Side-chain recognition between a minibinder and a DUF86 protein

The target is a DUF86 domain-containing protein from Eubacteriales.

Target sequence: MPRIEDSERDINIISHILDYCRDIETTHAEFSRSKEKFFLTRTYQNAVGMCVLQIGELVKHLSPAFTKAHPSIDWRSAARARDIYAHHYGRMDFEIAWETATTVIDELTAFCEEYLS

Starting binder sequence: SEEAREQAAVTRELAAQLLAEIAAYRKDPENREKHKKAILEFLDELMEEIKDNDELYGFVDGVKFIASRYLFRDDFDGLARFVERLEARAQ

Folding the sequences together gives this model.
């Protein structure tokens, strides 16, 4: 059985991941979820990128018991999102960045909402 | 520029290989895990070939990140569509 401290910490982590996912959704709404605007607008890219960096870091702190109990998400891959976004001293490829900002984030948002409901 | 040409060439190569492997999977779906392994091994081999070029390495590593997520869900069609979008932008 997971320790009660681990359960409370994991719930808090998931809540913070969802907050960042919702910040990304708010940013998408501000720019009409436009792929073209994302490619052309540095403030859009940076707002999303900061959230993705934080989400990836938070995922790294989920307990092993939590990630094992929820195998529908590829948690090792989700943790790598930080490294993919942070590594690029220049510009991340916009197609990869858009895919992360949409498909990957939509998946995490759906999981977090269900888990916390 | 020479850098843009290099990325376009890498993109065309990885697209050709990934789409060919996805096509092979569609004719051989009972060996799904073999095809996933082939895709990821190809990307790893390509990353090793270009490891001295930080921008190309980072690009292929990003492709591997997206590909691994599609493959985790057995979504070969989604991966194919992503790869086709990459290829279209390399034109």
């Amino acid at each position: 059985m997971p320790r009660i401290e681990d359960s409370e910490r994991d719930i808090n982590i998931i809540s913070h991941i969802l907050d960042y996912c919702r910040d990304i959704e708010t940013t998408h709404a501000e720019f009409s979820r436009s792929k073209e605007k994302f490619f052309l607008t540095r403030t859009y890219q940076n707002a999303v990128g900061m959230c993705v960096l934080q989400i990836g870091e938070l995922v790294k702190h989920l307990s092993p018991a939590f990630t094992k109990a929820h195998p529908s998400i590829d948690w090792r891959s989700a943790a790598r999102a930080r490294d993919i976004y942070a590594h690029h001293y220049g510009r991340m490829d916009f197609e990869i960045a858009w895919e992360t900002a949409t498909t990957v984030i939509d998946e995490l948002t759906a999981f977090c909402e269900e888990y916390l409901s | 520029s020479e850098e843009a040409r290099e990325q376009a060439a890498v993109t065309r190569e990885l697209a050709a290989q990934l789409l060919a492997e996805i096509a092979a999977y569609r004719k051989d779906p009972e060996n799904r895990e073999k095809h996933k392994k082939a895709i990821l091994e190809f990307l790893d081999e390509l990353m090793e070939e270009i490891k001295d070029n930080d921008e190309l390495y980072g690009f292929v590593d990003g492709v591997k990140f997206i590909a691994s997520r599609y493959l985790f869900r057995d979504d070969f069609d989604g991966l194919a569509r992503f790869v086709e979008r990459l290829e279209a932008r390399a034109q």

Every structure and every outcome described here is a computational prediction, not a measurement.

The first step is R85Y, and predicted affinity falls sharply. In the starting design, the initial baseline, Arg85 on binder helix 4 forms salt bridges with the target's Glu95 and Glu99, despite lying near its Lys35. The tyrosine variant cannot be placed reliably on the target. A neutral, rigid ring is probably a poor substitute for a flexible cation beside these carboxylates.

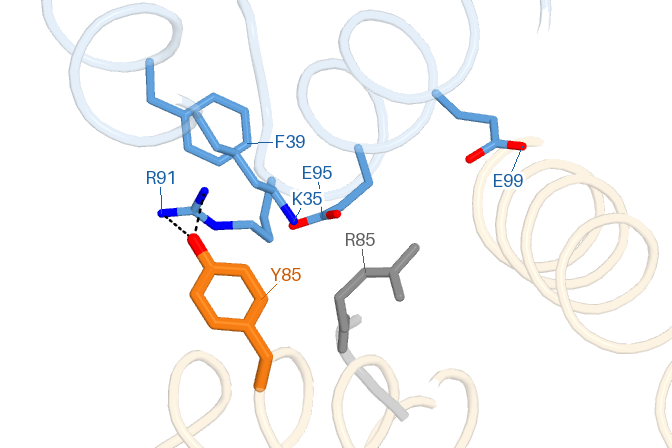
R85Y near target Lys35, Glu95 and Glu99, with the old side chain in gray, the new one in orange and target residues in blue. Throughout, dashed lines are the polar contacts of just the one model drawn; the discussion ignores those that don't recur across predictions.

With I66N, predicted affinity drops steeply. Ile66, on binder helix 3, rests against the target's Glu99, whereas the asparagine variant has no dependable binding mode. Even a glutamate offers nonpolar carbons along its side chain, and a small amide may cover them less well than isoleucine does.

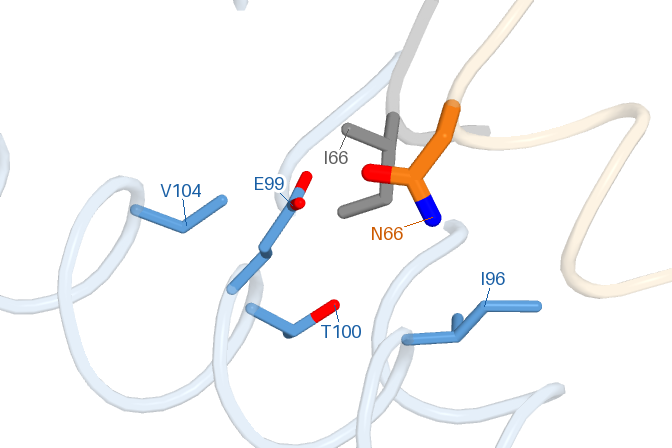
I66N with target Ile96, Glu99, Thr100 and Val104.

The next step combines F59D/Y70R/R85Y, and predicted affinity falls far below the baseline. On helix 3, Phe59 lies against the target's Asp93 and Ile96, and Tyr70 hydrogen-bonds to its Glu99. Both rings give way to charged groups, and the model finds no convincing complex. Since R85Y alone has a similar effect, the other replacements cannot be judged.

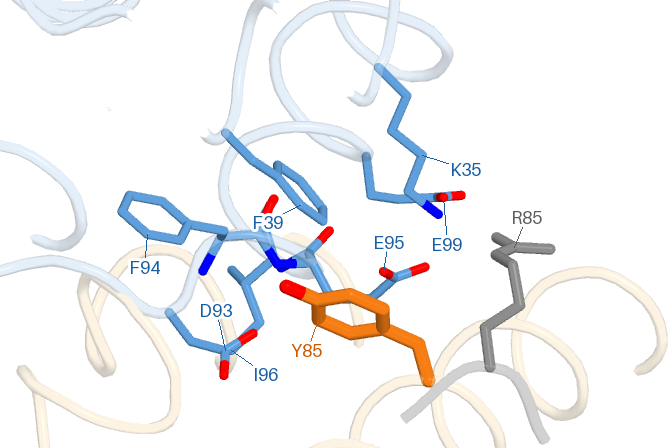
R85Y, with the variant laid onto the earlier design's pose, near target Lys35, Glu95 and Glu99.

Predicted affinity falls with F72M. The ring of Phe72, toward the end of helix 3, sits against Ile73 and Asp74 in a target loop. Methionine only grazes that loop, and new contacts from the binder's Phe65 to target Ser77 and Val104 do not compensate. A flat ring appears to fit here better than a flexible chain.

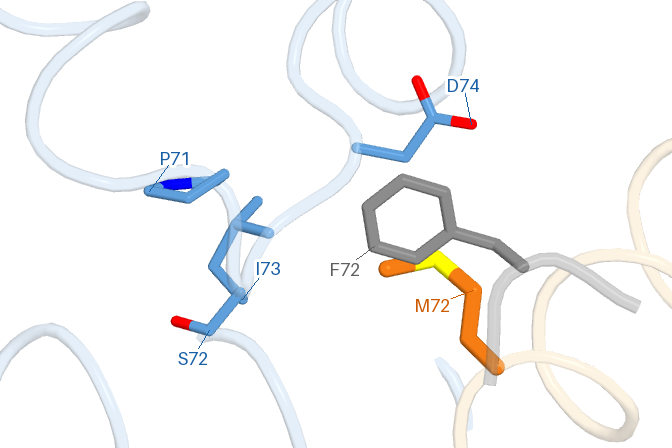
F72M beside target Pro71, Ser72, Ile73 and Asp74.

For F59W/S68A/R73N, predicted affinity declines. Trp59 keeps the contacts with target Asp93 and Ile96, while Ala68 loses the faint touch that serine made with target Asp74. The binder's Arg73 had a salt bridge to target Glu107 and a hydrogen bond to the backbone of target Ser72; asparagine offers just a hydrogen bond to Glu107. The binder's Phe82 and Arg89 also leave target Glu95. The lost charge pair may matter, but no replacement can be singled out.

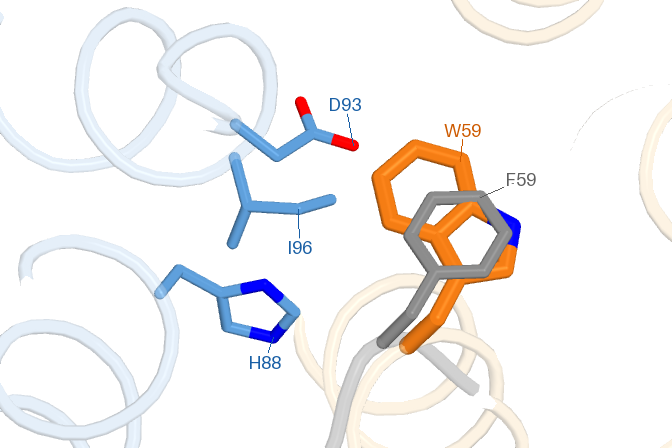
F59W near target His88, Asp93 and Ile96.

R73K follows, and predicted affinity rises. Lysine, near the end of helix 3, preserves the salt bridge to the target's Glu107 while giving up arginine's packing against it and the hydrogen bond to the target's Ser72. The charge pair seems to be the useful part, although the contacts do not explain why lysine does better. This variant becomes the baseline.

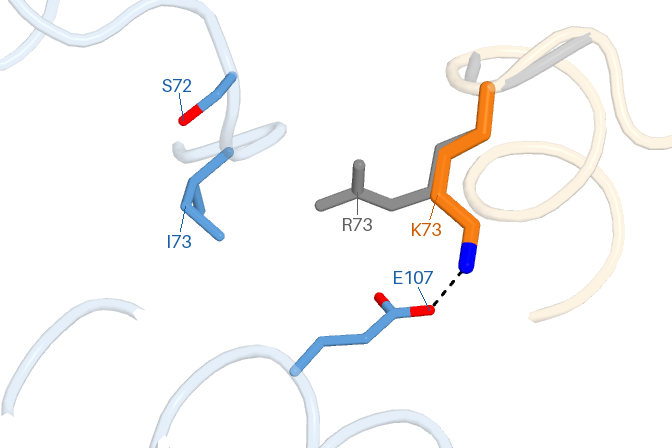
R73K with target Ser72, Ile73 and Glu107.

Under D61H, predicted affinity falls. Asp61 on helix 3 pairs with the target's Arg80, and histidine trades that salt bridge for contact with the target's Ile84. A mostly neutral ring probably cannot replace a negative charge opposite an arginine, so Asp61 stays.

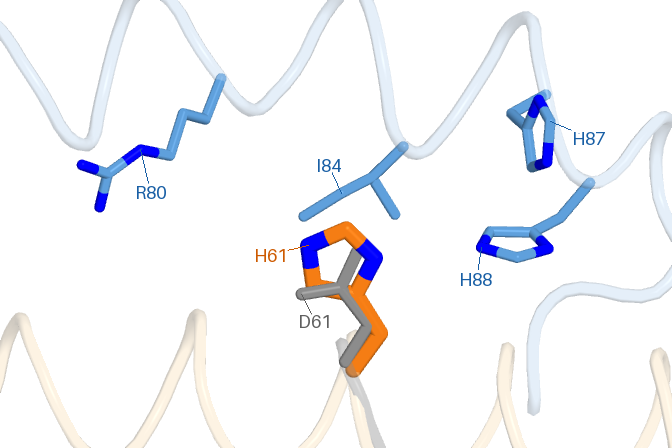
D61H among target Arg80, Ile84, His87 and His88.

The step I50L/E55D/F72H raises predicted affinity. Position 50, on helix 2, has no lasting contact with the target before or after. Asp55 on helix 3 forms a salt bridge to target Arg91 that the longer glutamate did not. His72 keeps a ring against target Asp74 and adds a hydrogen bond to the backbone of target Pro71, though it makes less contact with the intervening loop residues. Either new polar interaction could contribute, and all three replacements enter the baseline together.

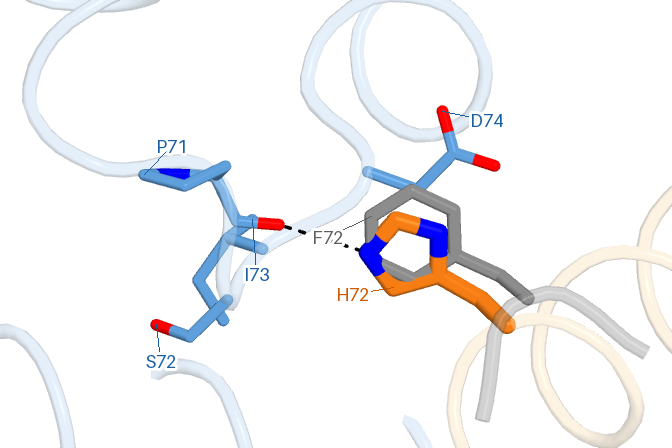
F72H beside target Pro71, Ser72, Ile73 and Asp74.

I66D brings a large fall in predicted affinity. The binder's isoleucine lay against target Glu99, and with aspartate the placement of the binder becomes uncertain. Repulsion between carboxylates is plausible, but neutral asparagine fared just as poorly, so the loss of nonpolar bulk is the likelier common cause.

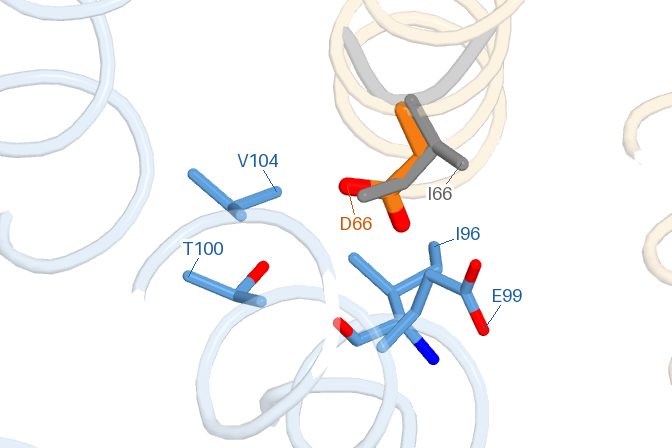
I66D, with the variant laid onto the earlier design's pose, near target Ile96, Glu99, Thr100 and Val104.

With F65Y, predicted affinity is essentially unchanged. Phe65, midway along helix 3, nestles among the target's Ser77, Ala81, Ile84 and Thr100. Tyrosine keeps these neighbors, reaches target Ile96 and hydrogen-bonds to Thr100. That bond may only repay the cost of removing water from the hydroxyl. The baseline retains phenylalanine.

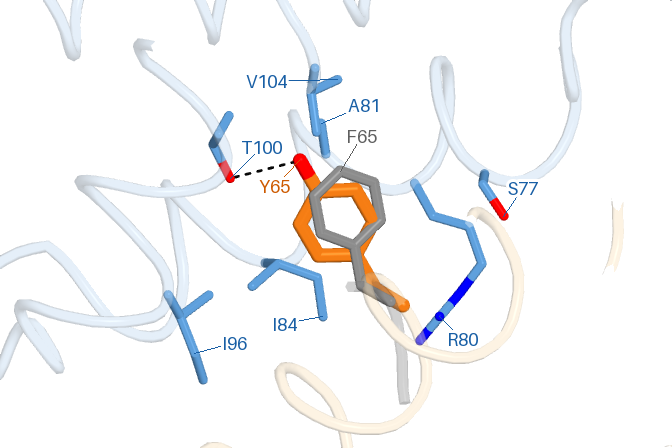
F65Y among target Ser77, Ala81, Ile84, Ile96 and Thr100.

R85K leaves predicted affinity about level. Where the binder's arginine bridged to target Glu95 and Glu99, lysine only brushes them and the nearby Lys35. Set beside the tyrosine result, this suggests that a flexible, positive side chain matters more than exact salt-bridge geometry. Arg85 is kept.

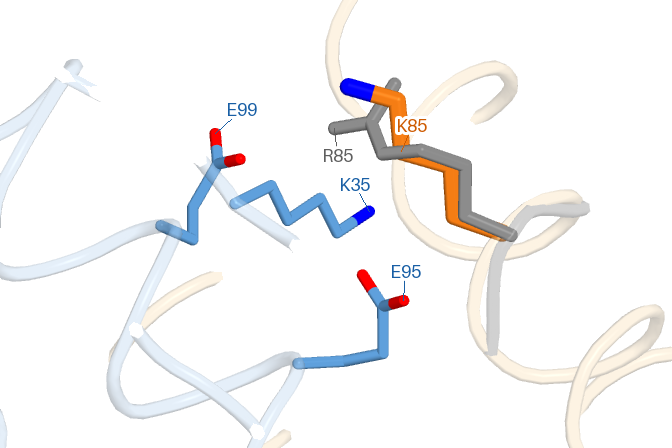
R85K near target Lys35, Glu95 and Glu99.

When F59W is made alone, predicted affinity falls sharply. The binder's tryptophan stays against target Asp93 and hydrogen-bonds to it, but loses phenylalanine's contact with target Ile96. Added packing of binder Asp55 against target Arg91, and of binder Arg85 against target Glu95, does not offset the change. The indole may be too bulky to sit well. It did reach Ile96 in the earlier combination, which also lost ground, so that contact is unlikely to be the whole explanation.

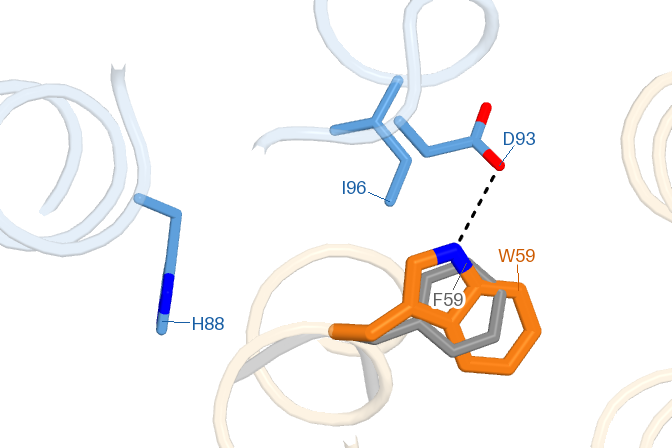
F59W with target His88, Asp93 and Ile96.

Next comes R69W, and predicted affinity rises sharply. Arg69 on helix 3 touched the target's Val104 and formed a salt bridge with its Glu107. Tryptophan spreads across target Asp74, Ala78, Val104 and Glu107, and hydrogen-bonds to the last of these. Nearby, binder Phe65 gains contact with Val104 and binder Tyr70 with target Thr103. The indole probably buries more nonpolar surface while still giving the glutamate a partner, and the binder's Lys73 continues to supply a countercharge. Trp69 joins the baseline.

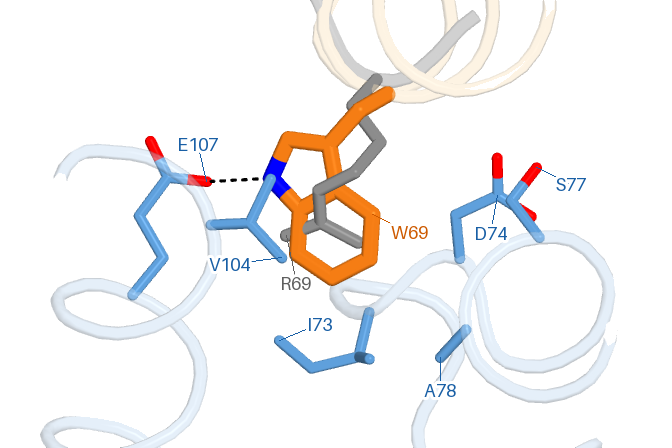
R69W among target Asp74, Ala78, Val104 and Glu107.

After F59Y, predicted affinity holds roughly steady. Like phenylalanine, the binder's tyrosine lies against target Asp93 and Ile96, and binder Arg85 gains some contact with target Glu95. The site seems to accept a six-membered ring with or without a hydroxyl. Phe59 remains.

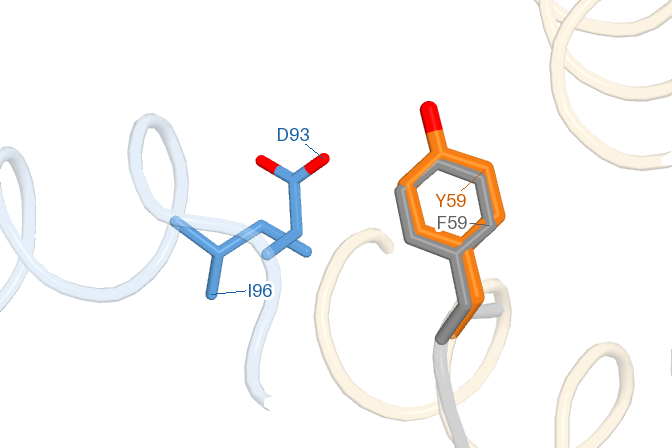
F59Y beside target Asp93 and Ile96.

R85K, now made in the presence of Trp69, again has little effect on predicted affinity. This time the binder's lysine keeps the salt bridge to target Glu99 and leans on Glu95 without pairing with it. Binder Trp69 also reaches target Ile73, and binder Tyr70 hydrogen-bonds to target Thr103. Either cation appears to serve at position 85, and the baseline is unchanged.

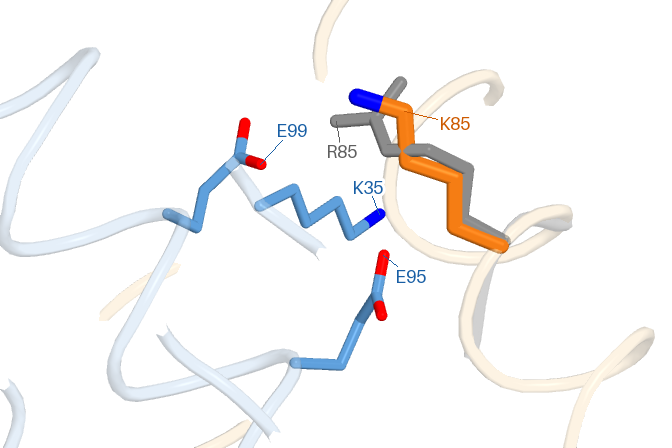
R85K with target Lys35, Glu95 and Glu99.

With F82V/R85W/L86F, all on helix 4, predicted affinity falls a long way. Phe82 covered the target's Glu95, Ile96 and Glu99, and Leu86 touched Glu95; neither successor keeps a consistent contact. Trp85 lies across those target residues and Met92 but cannot form arginine's salt bridges, although binder Arg81 now pairs with Glu99. Binder Gln7 and Phe59 also lose hold of target Asp93. The result agrees with the poor showing of tyrosine at position 85, but removing the Phe82 ring could matter as much.

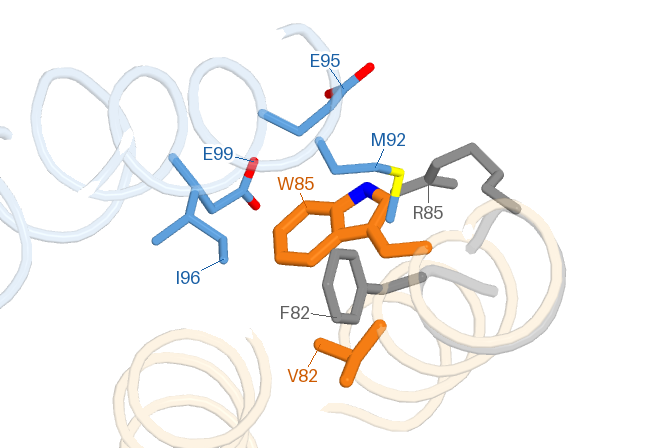
R85W and F82V, with the old binder laid onto the new pose, near target Met92, Glu95, Ile96 and Glu99.

The step Q7Y/S68I/K73H lowers predicted affinity. On helix 1, Tyr7 exchanges glutamine's hydrogen bond to target Asp93 for packing against Met92 and Asp93. Ile68, like serine, only skims target Asp74 and Ser77. His73 makes a hydrogen bond to target Glu107 in place of lysine's salt bridge, and other contacts shift along helix 3. Both combinations that remove the charge at position 73 lose ground, which is suggestive, though neither isolates it.

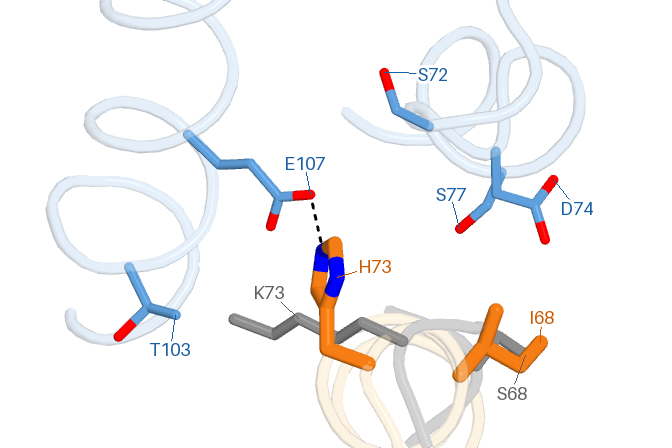
K73H and S68I near target Asp74, Ser77 and Glu107.

The best design overall carries I50L/E55D/R69W/F72H/R73K. Its interface is modelled with confidence, and its predicted affinity is far above that of the starting design.

Final binder sequence: SEEAREQAAVTRELAAQLLAEIAAYRKDPENREKHKKAILEFLDELMEELKDNDDLYGFVDGVKFIASWYLHKDDFDGLARFVERLEARAQ

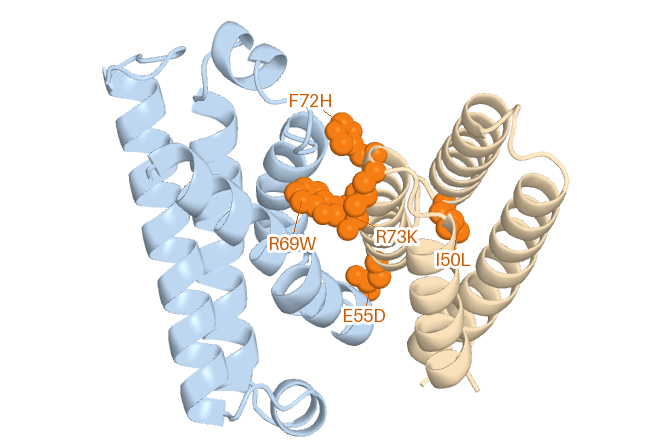
The whole final complex, with the target in pale blue, the binder in pale orange and side chains that differ from the start as orange spheres.

For this target, the predictions favor a binder whose helix 3 presents a nonpolar, largely aromatic face. Tryptophan at position 69, over target Ala78, Val104 and Glu107, gives the largest gain. Phenylalanine or tyrosine suits position 65, against target Ala81, Ile84 and Thr100, and position 59, against target Asp93 and Ile96. Position 66 prefers isoleucine to small polar residues, and position 72 appears to want a ring against the target loop at Asp74. Binder Tyr70, Phe82 and Leu86 cover the region of target Glu95 and Glu99, although their individual worth is untested.

Around that face, the predictions favor complementary charges: aspartate at binder position 61 for target Arg80, lysine at 73 for Glu107, arginine or lysine at 85 near Glu95 and Glu99, and possibly aspartate at 55 for Arg91. They disfavor tryptophan at 59, histidine at 61, asparagine or aspartate at 66, methionine at 72 and tyrosine at 85, and, less certainly, tryptophan at 85 or an uncharged side chain at 73.